Substitutions in a helical minibinder against a cyclic nucleotide-binding domain-containing protein

The starting design was a minibinder of 76 residues that laid two helices against a mostly helical patch of its target, a cyclic nucleotide-binding domain-containing protein from Bacteroidota. All structures and binding changes here were computed, not measured in the lab.

Target sequence: MDSDLHRTLSQLGRELSVKTLQTLIDVGDTVNRLYLIKEGGLVLNHVHPKTGEERAINFFIPGFHPIATAAEPYYLGTPSIYTLKAFTPTQLVELTKPDFDAFVNSSPWAAQMQDIGVRALLEKNTLRAMLISLSSLEMLQYLQEHYPAILQQVPSKYIADFLGISPQWLSKLKHQL

Starting design: SEREARKAQLKAKIAQNAARLAVLQGQVSTVAMQIKANEGDGKLVAKLKKKLNKLANQFQQTLKELDETLAELSAL

Co-folded model of the target and the binder:
């Protein structure tokens, strides 16, 4: 992210410090805010409608998708079916949807914000395509080579959820890196 | 001015890299589907995984070039 853009967004929103496992978005919430991650990280979980079990489907750190929200309820105005939680002590800037929309619509930043969004979409789609076609070890090797910050900063249980494997199996695979 | 000419060059390079990312993402997706459709053919899957890795590396290199170009434009 452009350092001037990062600084401007930091000034636009409200600084917020959150603890490990603190919930920022819960199931049923109206979501009208998003978060710039200055330090730490957030995990987005789907909550199983029958069991209440949470499964990590996305994560956000400064070096990988540093702007976080539950996009579906944020964009559509529907109640959230996701939780968004800090997985480590985390420093954030909270932005409201109206303030962020006004900022994005300003002429100096509109194109840059579009480029950030398109890049993030293409990167996510590429990761998902690889995830469905590679073995868990091959995918872990790819993450080690190109996204070492994910392996270093995201707790193993959420990486295991992302890969669709048990934490025990992930631990065994990590010894083969 | 030279500064405005350089900005125009960087913006053109950004557009070229963005277009290349989209092409590469589509190629990765196509090869991933071919791997899934041919899971029973180990020799073909191995060949397709080598192609997938090459495309993914090209995607990662293009991301790096895009980030560097954006950083240079921002500094102007």
């Amino acid at each position: 992210m452009d350092s001037d853009l990062h600084r401007t967004l930091s000034q636009l929103g409200r600084e917020l410090s959150v603890k490990t496992l603190q919930t920022l978005i819960d199931v049923g919430d109206t979501v009208n805010r998003l978060y710039l991650i200055k330090e730490g990280g957030l995990v987005l979980n789907h909550v199983h409608p029958k069991t209440g079990e949470e499964r990590a489907i996305n994560f956000f750190i400064p070096g990988f998708h540093p702007i976080a929200t539950a996009a579906e309820p944020y964009y559509l105005g529907t109640p959230s079916i996701y939780t968004l939680k800090a997985f480590t002590p985390t420093q954030l800037v909270e932005l409201t949807k109206p303030d962020f929309d006004a900022f994005v619509n300003s002429s100096p930043w509109a194109a840059q914000m579009q480029d950030i969004g398109v890049r993030a979409l293409l990167e996510k789609n590429t990761l998902r395509a690889m995830l469905i076609s590679l073995s868990s070890l091959e995918m872990l090797q790819y993450l080690q080579e190109h996204y070492p910050a994910i392996l270093q900063q995201v707790p193993s249980k959420y990486i295991a959820d992302f890969l669709g494997i048990s934490p025990q199996w992930l631990s065994k695979l990590k010894h083969q890196l | 001015s030279e500064r405005e000419a350089r900005k125009a060059q960087l913006k053109a390079k950004i557009a070229q890299n963005a277009a290349r990312l989209a092409v590469l993402q589509g190629q990765v997706s196509t090869v991933a589907m071919q791997i899934k459709a041919n899971e029973g053919d180990g020799k073909l899957v191995a060949k397709l995984k080598k192609k997938l890795n090459k495309l993914a590396n090209q995607f990662q290199q293009t991301l790096k070039e895009l980030d560097e170009t954006l950083a240079e434009l921002s500094a102007l």

On the binder's first helix, Gln25, Ala32 and Ile35 followed the target helix from Leu122 to Ser133. On its second, Leu52, Ala56, Phe59 and Leu63 supplied nonpolar packing, while Asn57 and Gln60 hydrogen-bonded to the target's aromatic cluster of Tyr142, His146 and Tyr147. Binder Lys49 and Asp67 formed salt bridges with target Glu138 and Arg119, respectively.

Trial 1 changed binder phenylalanine 59, which rested against target Leu122, Glu123 and Thr126, to tyrosine. What this did to predicted binding was weaken it greatly, and the starting design was kept. The variant could not be placed reliably. The added hydroxyl may have lacked room or a hydrogen-bond partner.

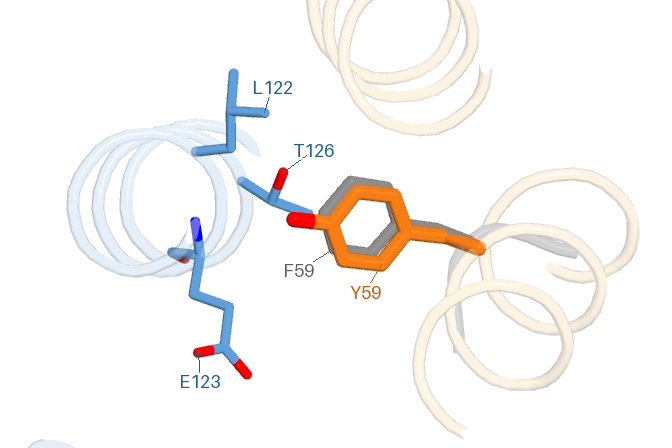
Binder phenylalanine 59 to tyrosine, with the old side chain gray, the new one orange, and target Leu122, Glu123 and Thr126 blue. Throughout, dashed lines are the polar contacts of just the one model drawn; only those that persist from model to model count as bonds in the text.

Trial 2 changed binder leucine 52 to isoleucine and glutamine 60 to histidine. Leu52 had touched target Leu134, while Gln60 had hydrogen-bonded to Tyr142 and Tyr147 and leaned on His146. Relative to the start, predicted binding improved, and both substitutions were carried forward. Ile52 now met target Met130. His60 kept the hydrogen bond to Tyr142 and packed against Tyr142, His146 and Tyr147. A polar ring plausibly suited this aromatic cluster, though the trial did not separate the substitutions.

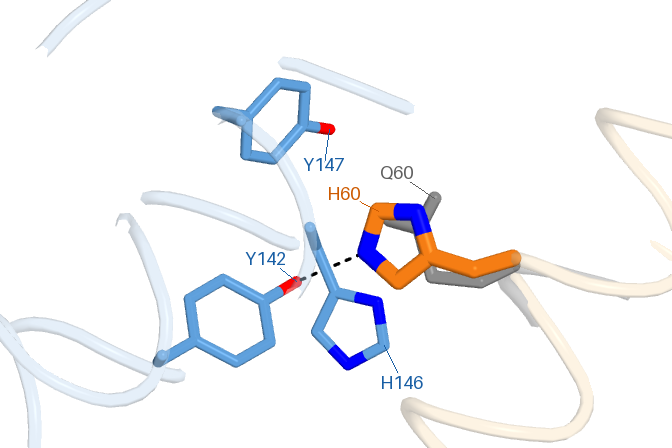
Binder glutamine 60 to histidine, beside target Tyr142, His146 and Tyr147.

Trial 3 changed binder glutamine 25 to threonine and leucine 63 to isoleucine. Gln25 had lain against target Leu122, Asn125 and Thr126, and Leu63 against Arg119 and Glu123. Introduced together, they gave a much lower predicted affinity and were dropped. No dependable pose emerged. Both new residues branch close to the backbone, which may have cost reach and helix stability.

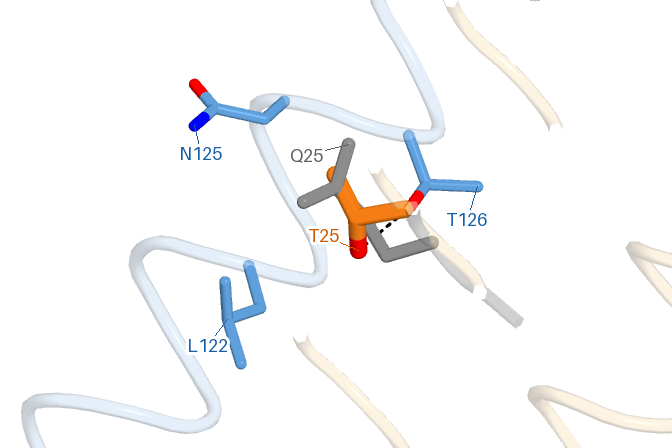
Binder glutamine 25 to threonine, beside target Leu122, Asn125 and Thr126.

Trial 4 changed binder isoleucine 35 to glutamate and asparagine 53 to leucine. Ile35 had rested on target Ser133, and Asn53 had only grazed Met130 and Leu134. Applied to the best design so far, the pair strongly disfavored modelled binding and was set aside. The binder's placement became uncertain. Partly burying a charge at position 35 was a possible cause, but it was not tested alone.

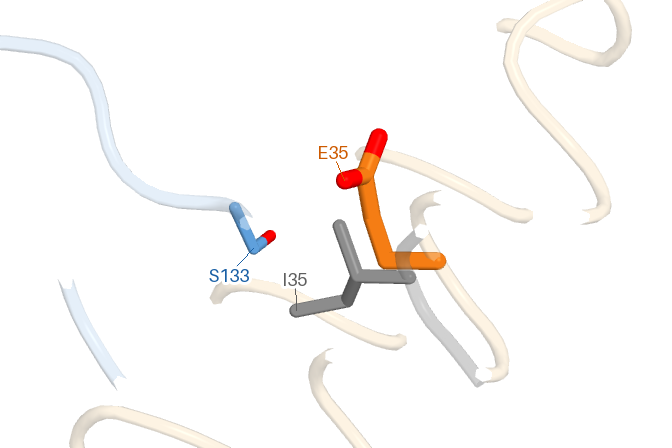
Binder isoleucine 35 to glutamate, beside target Ser133.

Trial 5 changed binder glutamine 25, which sat on target Leu122, Asn125 and Thr126, to phenylalanine, and leucine 63, next to target Arg119 and Glu123, to threonine. With these substitutions the predicted complex weakened sharply, and neither was kept. There was no trustworthy pose to inspect. Crowding at position 25 or lost packing at 63 could have been responsible.

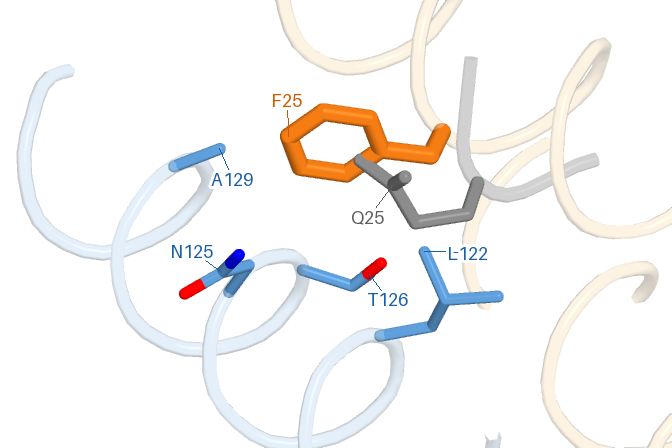
Binder glutamine 25 to phenylalanine, beside target Leu122, Asn125, Thr126 and Ala129.

Trial 6 changed binder leucine 70, a second-helix residue with no lasting target contact, to lysine. Its effect on predicted binding was to strengthen it greatly, and it was carried forward. Lys70 only brushed target Asp115. Attraction between opposite charges probably helped, although so light a contact did not fully explain the gain.

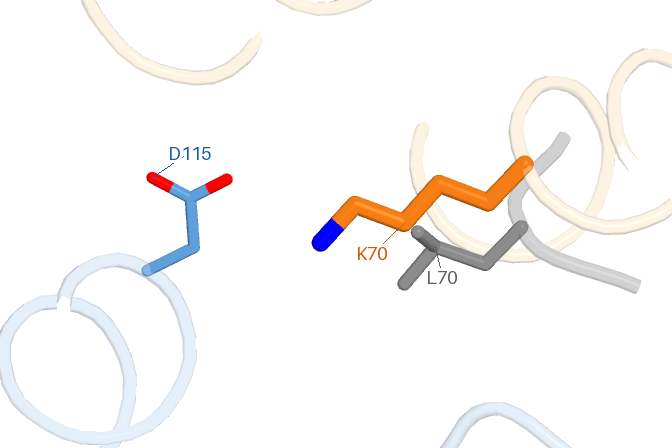
Binder leucine 70 to lysine, near target Asp115.

Trial 7 returned binder isoleucine 52, which touched target Met130, to leucine. Relative to the best design so far, predicted binding was about unchanged, so Ile52 stayed. Leu52 reached both Met130 and Leu134, while binder Ala32 and Ala56 lost contact with target Ile132 and Met130, respectively. Either isomer seemed to suit this nonpolar patch, making His60 the likelier source of the gain in trial 2.

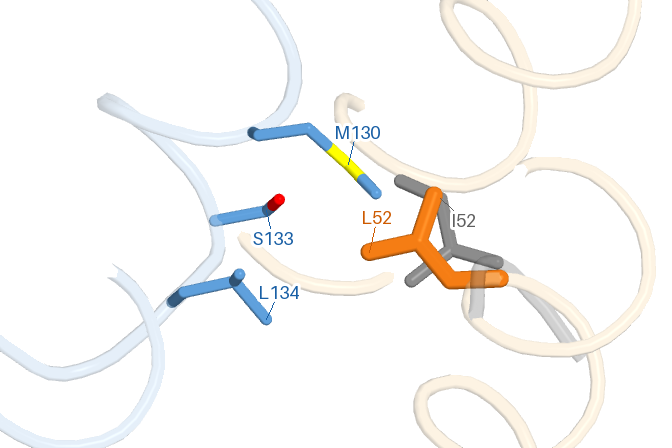
Binder isoleucine 52 to leucine, beside target Met130, Ser133 and Leu134.

Trial 8 changed binder phenylalanine 59 to tryptophan and leucine 63 to glycine. Between them, the old residues had covered target Arg119, Leu122, Glu123 and Thr126. The pair gave a severely compromised computed affinity and was discarded. The binder found no convincing position. Tryptophan may have been too bulky, while glycine removes side-chain packing and tends to loosen a helix.

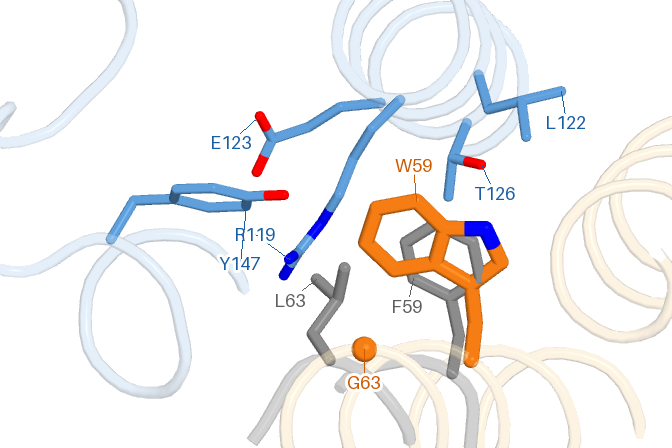
Binder phenylalanine 59 to tryptophan and leucine 63 to glycine, with target Arg119, Leu122, Glu123, Thr126 and Tyr147.

Trial 9 changed binder phenylalanine 59 to leucine and aspartate 67 to glutamate. Phe59 had pressed against target Leu122, Glu123 and Thr126, and Asp67 had paired with Arg119. Applied together, the substitutions heavily disfavored predicted binding and were not retained. The pose was unreliable. Nonpolar character and charge were both conserved, so shape or length probably mattered at one or both positions.

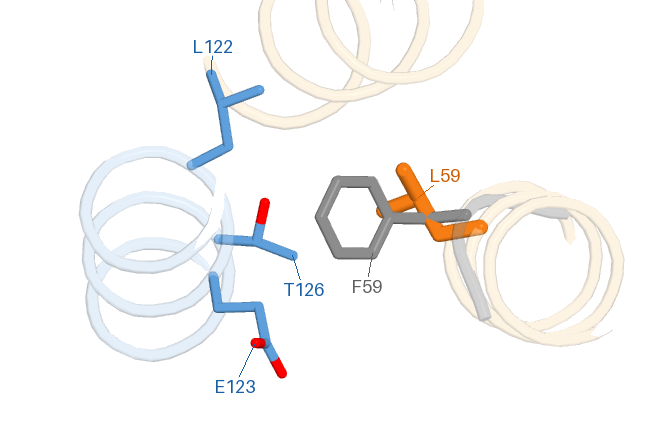
Binder phenylalanine 59 to leucine, overlaid on the earlier design's pose, with target Leu122, Glu123 and Thr126.

Trial 10 changed binder histidine 60, nestled against target Tyr142, His146 and Tyr147, to valine. Owing to this substitution, the modelled complex weakened greatly, and His60 stayed. Val60 still touched His146 and Tyr147 but neither packed against Tyr142 nor hydrogen-bonded to it. The cluster appeared to need a longer side chain with a polar group.

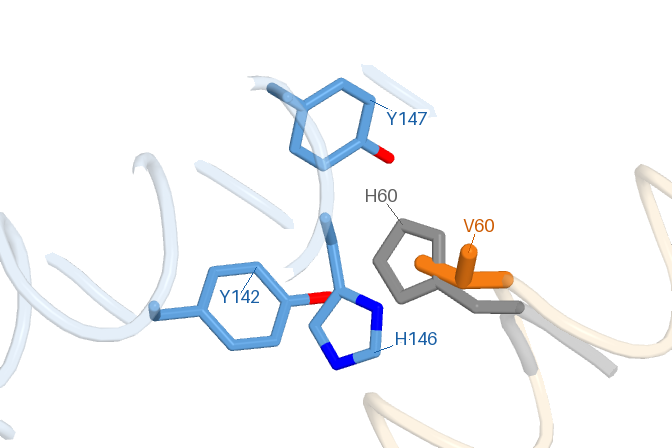
Binder histidine 60 to valine, beside target Tyr142, His146 and Tyr147.

Trial 11 changed binder alanine 56, which touched target Met130, to valine, and asparagine 57, which hydrogen-bonded to target His146, to aspartate. What the pair did to predicted binding was weaken it, and it was dropped. Val56 touched Met130 and Tyr142, while Asp57 lost the hydrogen bond and sat near target Glu145. Either crowding by valine or repulsion between the acids could have contributed.

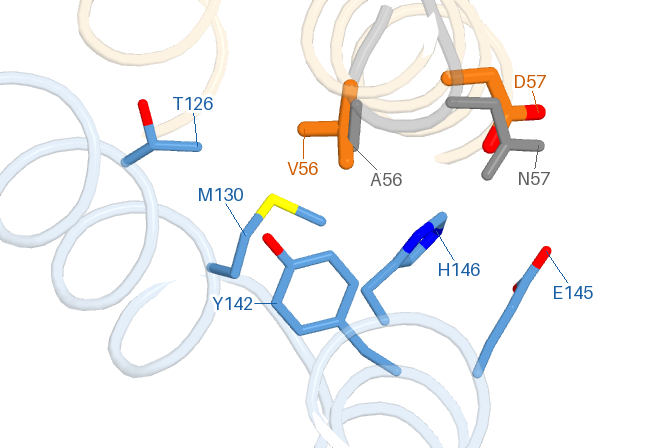
Binder alanine 56 to valine and asparagine 57 to aspartate, with target Thr126, Met130, Tyr142, Glu145 and His146.

Trial 12 changed binder phenylalanine 59 to serine, removing the ring that lay on target Leu122, Glu123 and Thr126. Against the best design so far, predicted binding deteriorated steeply, and Phe59 was kept. No clear arrangement of the complex emerged. A small polar side chain presumably left that stretch of target helix uncovered.

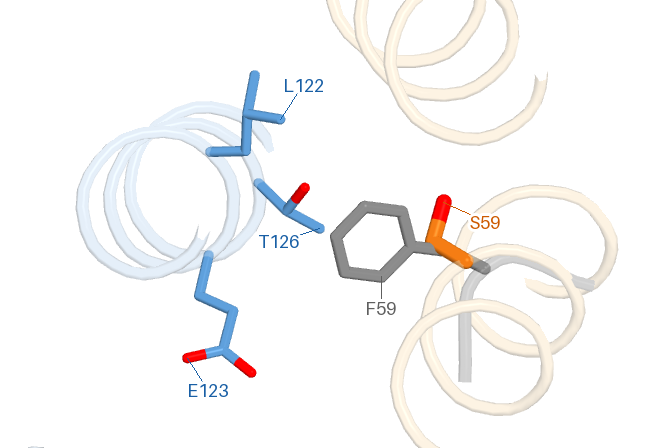
Binder phenylalanine 59 to serine, beside target Leu122, Glu123 and Thr126.

Trial 13 changed binder isoleucine 52 to valine and alanine 56 to arginine. Both old residues had contacted target Met130. Introduced into the binder, the pair gave a far poorer expected affinity and was rejected. The variant had no credible pose. Arginine may have been too large and charged for the space alanine occupied, and the shorter valine may also have lost packing.

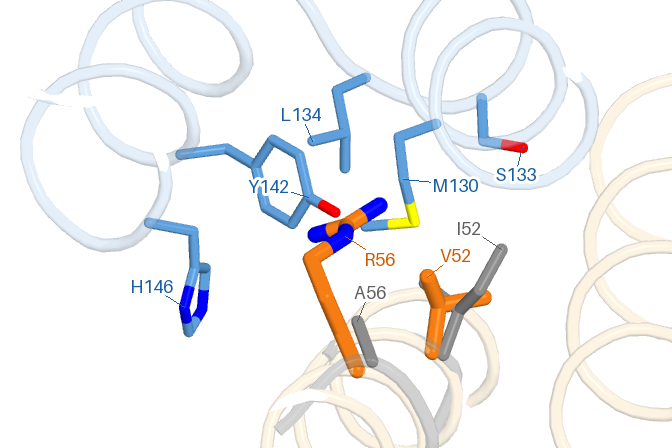
Binder isoleucine 52 to valine and alanine 56 to arginine, overlaid on the earlier design's pose, with target Met130, Ser133, Leu134, Tyr142 and His146.

Trial 14 changed binder alanine 18 to phenylalanine and asparagine 53 to phenylalanine. Ala18, on the first helix, had made no consistent contact, and Asn53 had skimmed target Met130 and Leu134. Applied to the best design so far, the pair favored predicted binding and was carried forward. Phe18 lay against target Asp115, Val118 and Arg119, and Phe53 against Met130, Leu134 and Tyr142. The newly covered surface probably outweighed the contacts lost by binder Ala22 and Ala32, though neither ring could be credited alone.

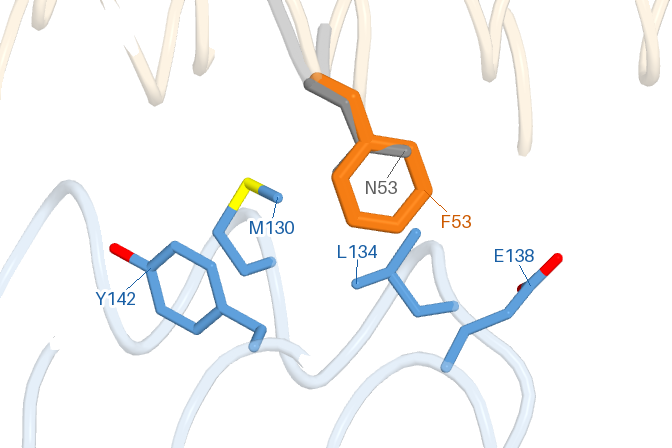
Binder asparagine 53 to phenylalanine, beside target Met130, Leu134, Glu138 and Tyr142.

Trial 15 changed binder asparagine 57, the hydrogen-bond partner of target His146, to aspartate. The predicted complex held about as well as before, so Asn57 stayed. Asp57 again lay near target Glu145 but this time kept the hydrogen bond, perhaps offsetting the repulsion. This cast suspicion on Val56 in trial 11, although the surrounding design had since changed.

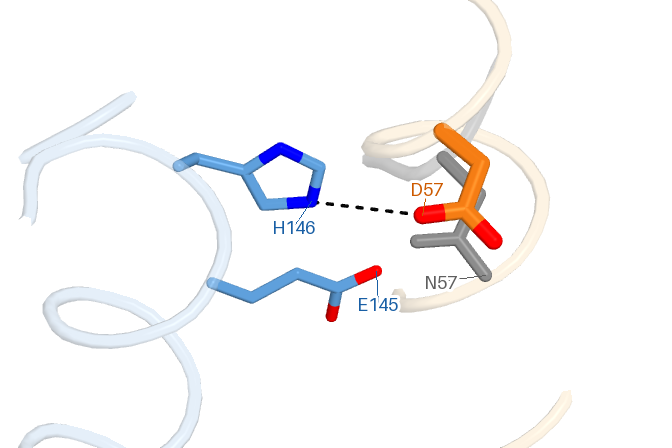
Binder asparagine 57 to aspartate, beside target Glu145 and His146.

Trial 16 changed binder leucine 63, which leaned on target Arg119 and Glu123, to lysine. The effect on computed binding was to weaken it, and Leu63 was kept. Lys63 formed a salt bridge with Glu123, but it stopped packing against Arg119 and put a positive charge close to it. A neutral side chain seemed better suited to lie between these opposite charges.

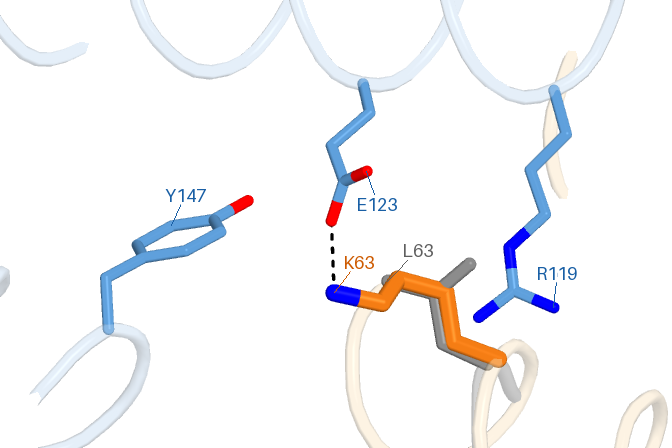
Binder leucine 63 to lysine, beside target Arg119, Glu123 and Tyr147.

Trial 17 changed binder alanine 32, which touched target Ala129, to valine. Relative to the best design so far, predicted binding deteriorated, and Ala32 stayed. Val32 added contacts with target Ile132 and Ser133. Among other shifts, binder Phe53 and Ala56 came away from target Met130, and Phe59 from Thr126. The extra bulk probably nudged the helices out of their close fit.

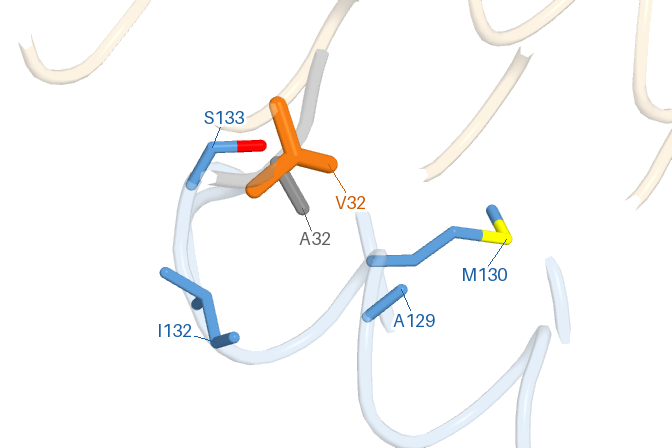
Binder alanine 32 to valine, beside target Ala129, Met130, Ile132 and Ser133.

Trial 18 changed binder leucine 66 to tyrosine and aspartate 67 to serine. Leu66 had just reached target Arg119, and Asp67 had formed a salt bridge with it. Together the substitutions gave a much weaker predicted affinity and were dropped. Tyr66 hydrogen-bonded to target Asp115 and lay against it and Arg119, while Ser67 made no persistent contact. The lost salt bridge was a plausible cause, though the tyrosine could also have interfered.

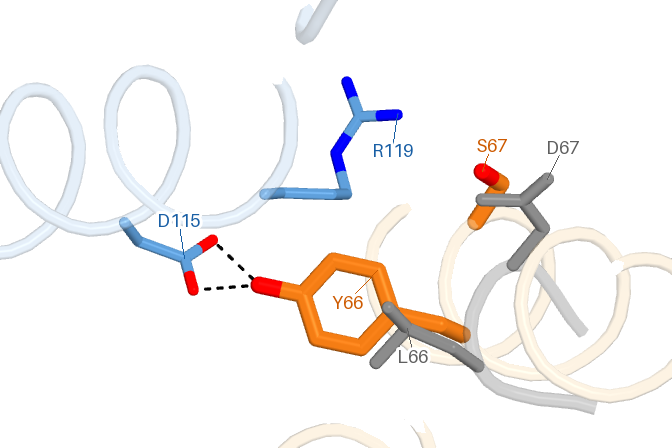
Binder leucine 66 to tyrosine and aspartate 67 to serine, with target Asp115 and Arg119.

The best design overall came from trial 14. It carried Phe18, Ile52, Phe53, His60 and Lys70, had a confidently modelled interface, and was predicted to bind far better than the start. In this complex, binder Lys70 formed a salt bridge with target Asp115.

Final design: SEREARKAQLKAKIAQNFARLAVLQGQVSTVAMQIKANEGDGKLVAKLKKKIFKLANQFHQTLKELDETKAELSAL

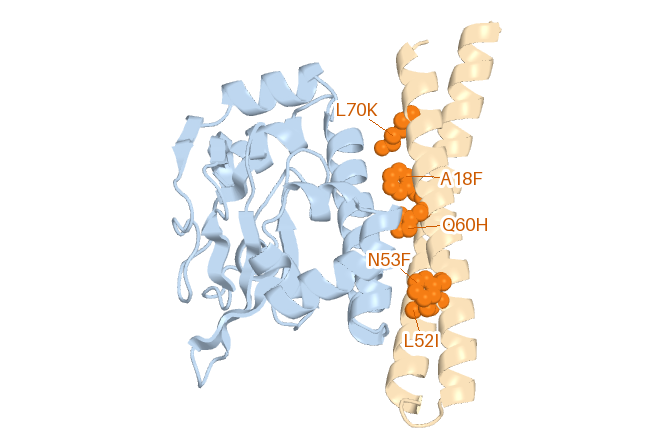
The whole final complex, with the target pale blue, the binder pale orange, and side chains that differ from the start as orange spheres.

Along the target helix from Asp115 to Ser133, the predictions favored a closely matched binder surface. Position 59 called for phenylalanine, since tyrosine and serine each fared far worse alone, as did tryptophan and leucine in paired substitutions. Leucine suited position 63 and a small alanine suited 32. Gln25, Ile35 and Ala56 also seemed worth keeping, though they were changed only alongside other residues.

Around target Met130 and Leu134, the predictions favored isoleucine or leucine at binder position 52 and phenylalanine at 53, tested together with phenylalanine at 18 over target Val118. The aromatic cluster was best served by histidine at 60 and a hydrogen-bonding residue at 57. The favored design also matched charges, with Lys49, Asp67 and Lys70 facing target Glu138, Arg119 and Asp115. The predictions argued against added bulk at 32 and probably 56, a positive charge at 63, and giving up the hydrogen bond at 60 or, less certainly, the salt bridge at 67.